# Nanobody design against a Meiothermus YlxR domain-containing protein

Target, the YlxR domain-containing protein from Meiothermus: MPGKHIPIRQCVACRTRRPKRELLRIVLGEAGPVIDPTGRRPGRGAYVCPDNPECWSEKKLRRFAGAKATELSQALRTLLEGLLPRPS

Starting nanobody, numbered sequentially along the chain: QVQLVESGGGLVQPGGSLRLSCAASGSDSDFNGMGWYRQAPGKQRELVAHINMFGIIKYADSVKGRFTISRDNAKNTVYLQMNSLKPEDTAVYYCNERFIKVKSGGRIRVEDYDSWGQGTQVTVSS

All structures and binding changes described here are computed predictions, not measurements.

## CDR contacts around the target's Leu79 and Leu83

Round 1 engineers N32L+F54H into the starting design and is predicted to loosen binding. Binder Asn32 in CDR1 only grazes the target's Leu83, while binder Phe54 in CDR2 rests against the target's Pro50 and Leu83. The variant cannot be placed reliably on the target. A more polar ring may suit that greasy patch poorly, but either substitution could be responsible.

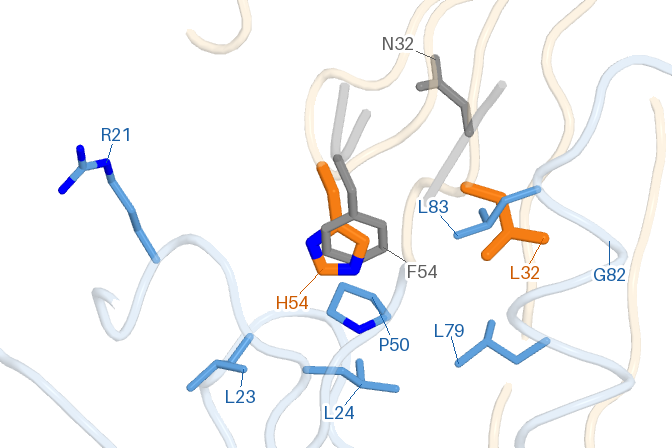
F54H and N32L near the target's Pro50 and Leu83, with old side chains gray, new ones orange and target residues blue. Throughout, dashed lines are the polar contacts of just the one model drawn; some don't hold up in repeat predictions, and the text doesn't count them.

If we introduce K58N+R98T in round 2, we expect much looser binding. Binder Lys58 in CDR2 hardly reaches the target's Pro85, but Arg98 in CDR3 hydrogen-bonds to the backbone of the target's Gly82 and lies against its Arg86, despite their like charges. Again no dependable pose emerges. Shortening Arg98 is the likelier cause, though it is not tested alone.

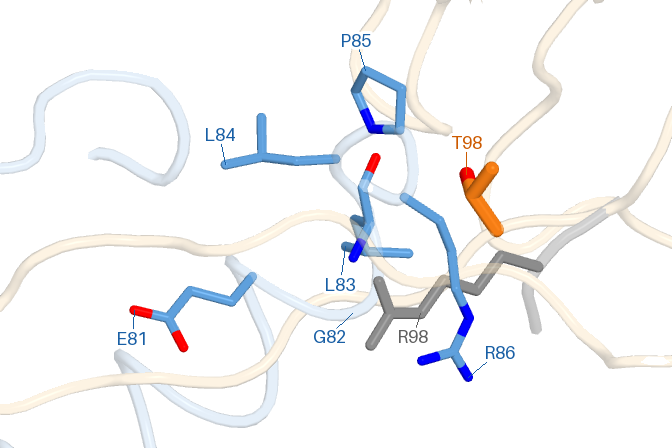
R98T, with the variant laid onto the earlier pose, beside the target's Gly82 and Arg86.

In round 3, the predicted interface for V110I is better than that of the starting design. Binder Val110 in CDR3 touches Thr78 on a target helix, and isoleucine reaches Leu79 as well. Its extra carbon probably covers more hydrophobic surface, and binder Phe54, Ile56 and Ser104 also pick up contacts. V110I is carried forward.

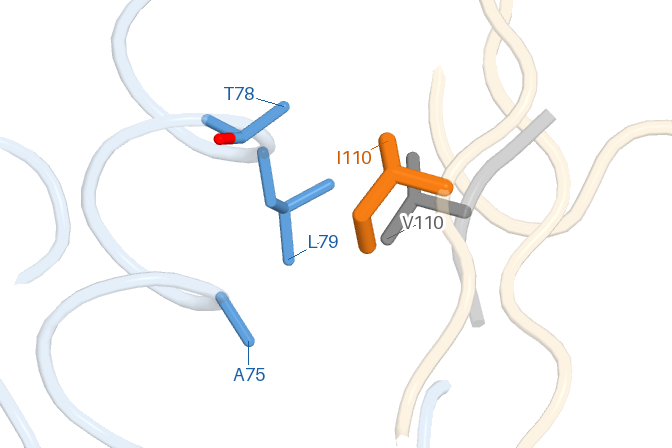
V110I beside the target's Ala75, Thr78 and Leu79.

The predicted binding call for N32S in round 4 is a loss against the best design so far. Serine is smaller than asparagine but still polar, and both merely brush the target's Leu83. The contacts do not explain the result.

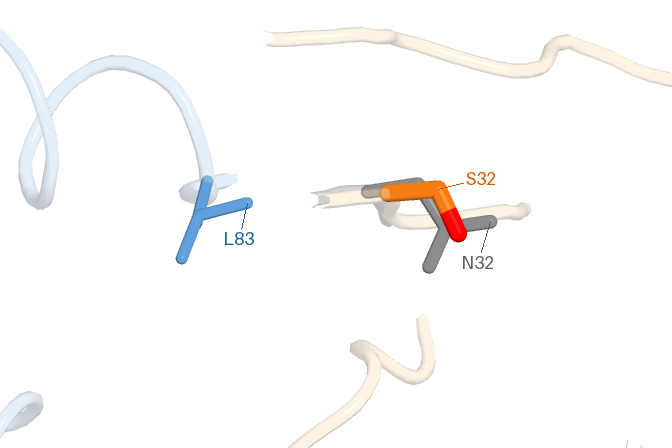
N32S near the target's Leu83.

Applied in round 5, I100T is predicted to be strongly detrimental to binding. Binder Ile100 in CDR3 lies across the target's Leu79, Gly82 and Leu83, whereas threonine keeps only Leu79. Glycine leaves room on the helix surface for a nonpolar partner, and the shorter, more polar threonine probably fills it poorly.

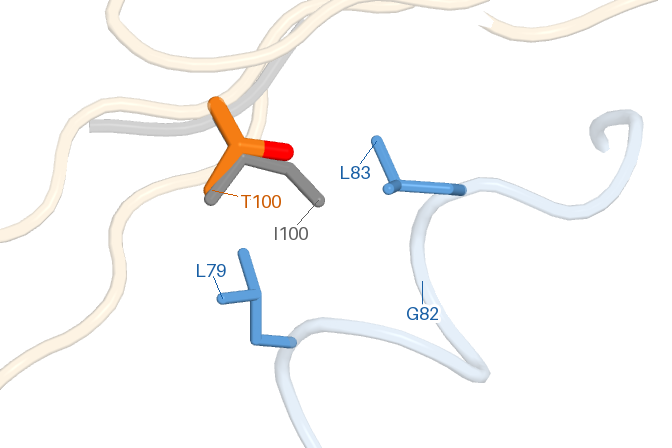
I100T against the target's Leu79, Gly82 and Leu83.

Engineered into the best design so far in round 6, F31M greatly loosens predicted binding. Binder Phe31 in CDR1 sits among the target's Leu24, Ile35, Pro37, Leu79 and Leu83. Methionine loses Ile35, as does binder Val102. Since methionine is also hydrophobic, this pocket seems to need the breadth and rigidity of a ring.

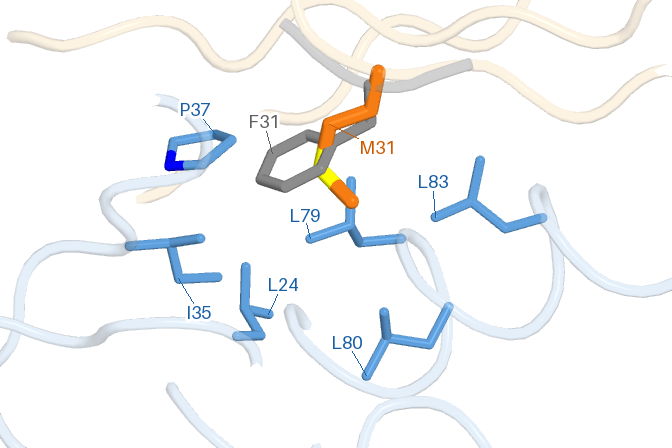
F31M among the target's Leu24, Ile35, Pro37, Leu79 and Leu83.

If we introduce N32R in round 7, we expect much looser binding. Arginine gives up the faint contact with the target's Leu83 and finds no stable partner, while binder Asp30 loses the target's Pro37. With serine also faring worse, asparagine may help shape CDR1, although the contacts cannot establish that.

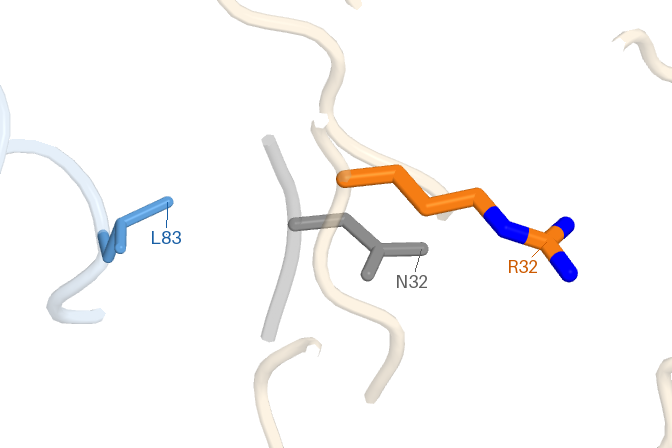
N32R near the target's Leu83.

In round 8, the predicted interface for R107L+I110Q is far worse than that of the best design so far. In CDR3, binder Leu107 contacts the target's Glu71, which arginine only skimmed, and Gln110 meets the target's Thr78 and Leu79 just as isoleucine did. A polar amide against leucine may be costly, as may removing a positive charge near glutamate. The round cannot separate these effects.

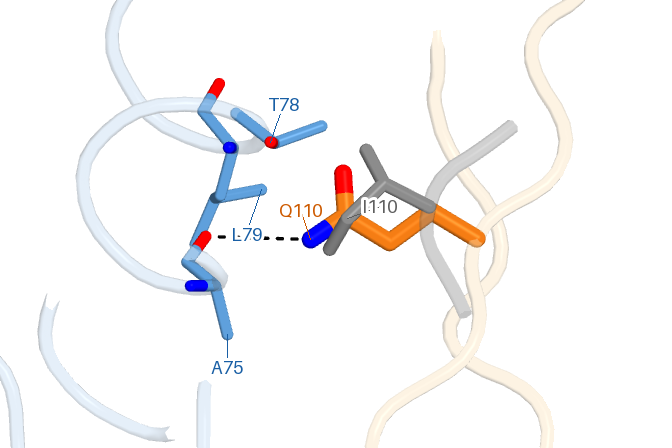
I110Q beside the target's Ala75, Thr78 and Leu79.

## CDR2 and the edges of the hydrophobic patch

The predicted binding call for F54W in round 9 is a loss. Binder Phe54 now contacts the target's Glu22, Leu23, Leu24, Pro50 and Leu83. Tryptophan trades Leu23 for Leu80 and keeps the others. The larger ring may fit less comfortably in a site that phenylalanine already fills.

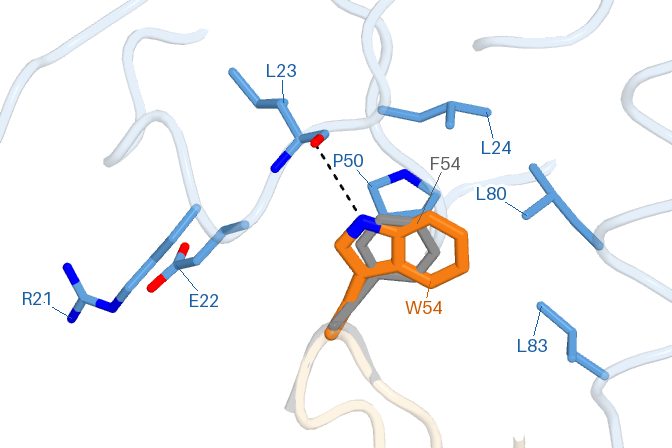
F54W among the target's Glu22, Leu23, Leu24, Pro50, Leu80 and Leu83.

Applied in round 10, N52H+K103R is predicted to be neutral for binding. Binder His52 in CDR2 sits more fully against the target's Leu83 than asparagine did, while neither residue at CDR3 position 103 holds a target contact. Backbone hydrogen bonds are gained by binder His50 and Arg98 and lost by Leu47 and Ser104, which may roughly balance. The pair is not kept.

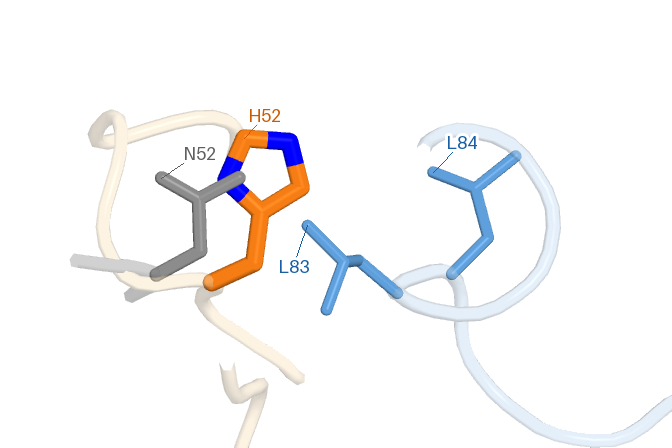
N52H beside the target's Leu83 and Leu84.

Engineered in together in round 11, F31Y+F99S tightens predicted binding. Binder Tyr31 retains the ring and its contacts with the target's Leu24, Ile35, Pro37, Leu79 and Leu83, and no hydrogen bond appears for its hydroxyl. CDR3 position 99 has no lasting target contact before or after. The contacts do not reveal which substitution helps, and both are carried forward.

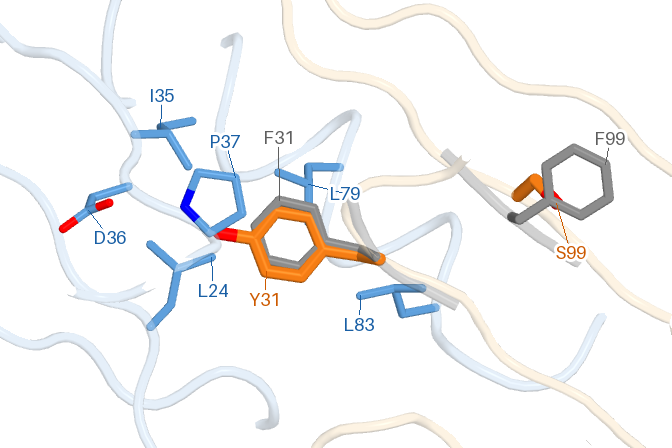
F31Y and F99S, with the target's Leu24, Ile35, Pro37, Leu79 and Leu83.

If we introduce D112I in round 12, we expect tighter binding. Binder Asp112 in CDR3 formed a salt bridge with the target's Arg86 in the starting design, but by now it has no steady partner. Isoleucine lightly touches the target's Thr78 and Gly82. Replacing an unpaired charge beside the helix may matter more than these faint contacts. D112I is carried forward.

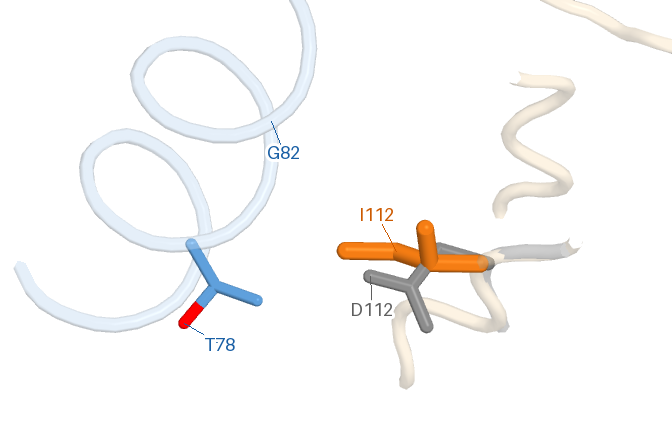
D112I near the target's Thr78 and Gly82.

## The target's C-terminal loop and the strand at Ile35

In round 13, the predicted interface for G33R is about equal to that of the best design so far. Binder Gly33 in CDR1 scarcely meets the target's Leu83. Arginine lies against it and hydrogen-bonds to the backbone of the target's Gly82 and Leu84. However, binder framework residue Tyr37 loses its hydrogen bond to the target's Arg86, and binder Leu47 loses the target's Pro85. These changes plausibly cancel, and Gly33 stays.

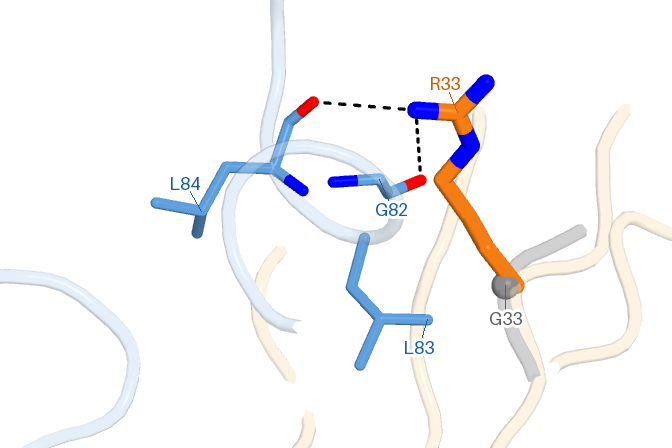
G33R beside the target's Gly82, Leu83 and Leu84.

The predicted binding call for K58Y in round 14 is no change. Binder Lys58 now rests on the target's Pro85, and tyrosine does the same. Either a lysine's carbon chain or an aromatic ring can lie against proline, which may explain the tolerance. The substitution is not kept.

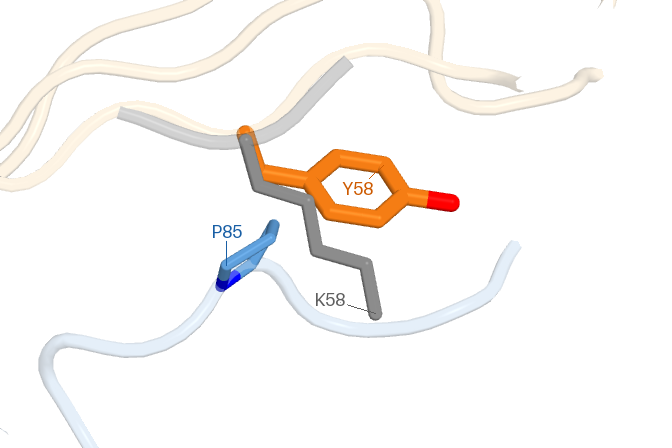
K58Y against the target's Pro85.

Applied in round 15, N52F is predicted to be detrimental to binding. Binder Asn52 now both touches the target's Leu83 and hydrogen-bonds to its backbone. Phenylalanine reaches the target's Leu84 too, but cannot make that bond, and binder Phe54 loses its own contact with Leu83. Since histidine was tolerated in round 10, a bulkier, wholly nonpolar ring may be the problem.

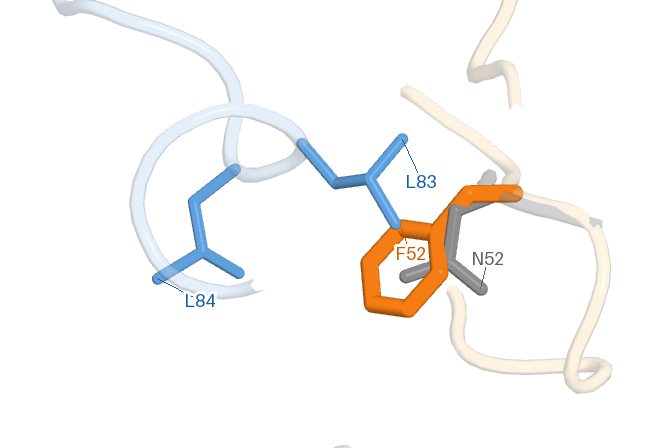
N52F beside the target's Leu83 and Leu84.

Engineered into the best design so far in round 16, K58H+S104Q tightens predicted binding. Binder His58 keeps the contact with the target's Pro85. In CDR3, Ser104 only brushed the target's Val34, whereas the longer glutamine lies along Val34 and Ile35 and hydrogen-bonds to the Ile35 backbone. That makes S104Q the more plausible contributor, though it is not tested alone. Both are carried forward.

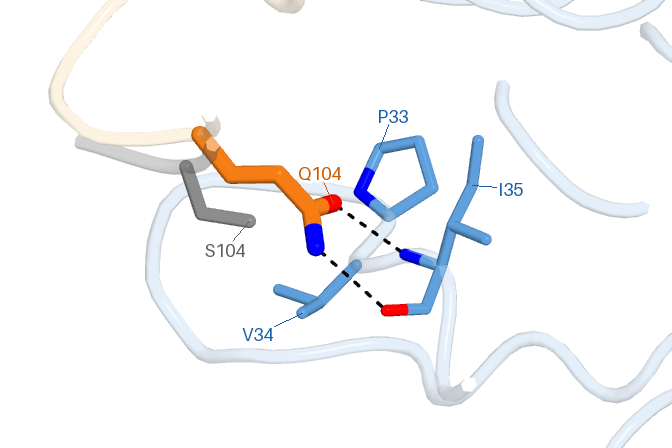
S104Q along the target's Pro33, Val34 and Ile35.

If we introduce N52H+H58Y in round 17, we expect binding to hold about steady. Binder His52 still touches the target's Leu83 but lacks asparagine's hydrogen bond to its backbone. Binder His50 forms one instead, which may compensate. Binder Tyr58 adds the target's Leu84 to the existing Pro85 contact. The pair is not kept.

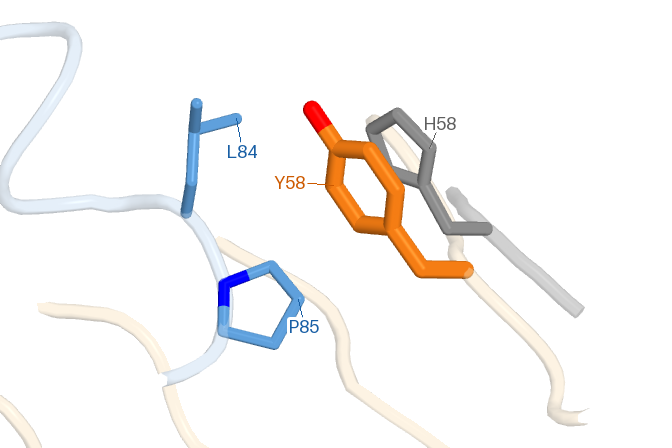
H58Y beside the target's Leu84 and Pro85.

## The whole interface

The best design overall comes from round 16 and carries F31Y+K58H+F99S+S104Q+V110I+D112I. It is predicted to bind far better than the starting design, and its interface is modelled with confidence.

Final nanobody: QVQLVESGGGLVQPGGSLRLSCAASGSDSDYNGMGWYRQAPGKQRELVAHINMFGIIHYADSVKGRFTISRDNAKNTVYLQMNSLKPEDTAVYYCNERSIKVKQGGRIRIEIYDSWGQGTQVTVSS

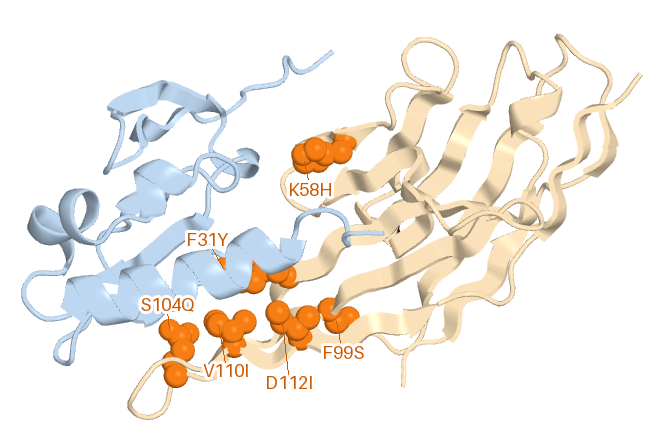
The final complex, with the target pale blue, the binder pale orange and side chains that differ from the start as orange spheres.

The predictions favor close nonpolar coverage of the target's Leu79 and Leu83 and the surface around them. Binder position 31 wants an aromatic ring, tyrosine or phenylalanine, reaching the target's Leu24, Ile35 and Pro37. Position 54 prefers phenylalanine to tryptophan. Isoleucines at binder positions 100 and 110 cover the helix, and at nearby position 112 isoleucine is favored over an unpaired aspartate.

Around that core, the favored design uses polar side chains to reach the target's backbone: binder Asn52 bonds to Leu83, Gln104 to Ile35 and Tyr37 to Arg86. Binder Asp114 also forms a salt bridge with the target's Arg86, though neither it nor Tyr37 is varied. Binder position 58 accepts lysine, histidine or tyrosine against the target's Pro85.

The predictions argue against methionine at binder position 31, threonine at 100, phenylalanine at 52, and serine or arginine in place of Asn32, despite its minimal contact. Histidine at 54, threonine at 98 and glutamine at 110 are also suspect, although each appears only alongside another substitution. Added contacts are not enough in themselves, and they seem to help most when the existing packing and hydrogen bonds survive.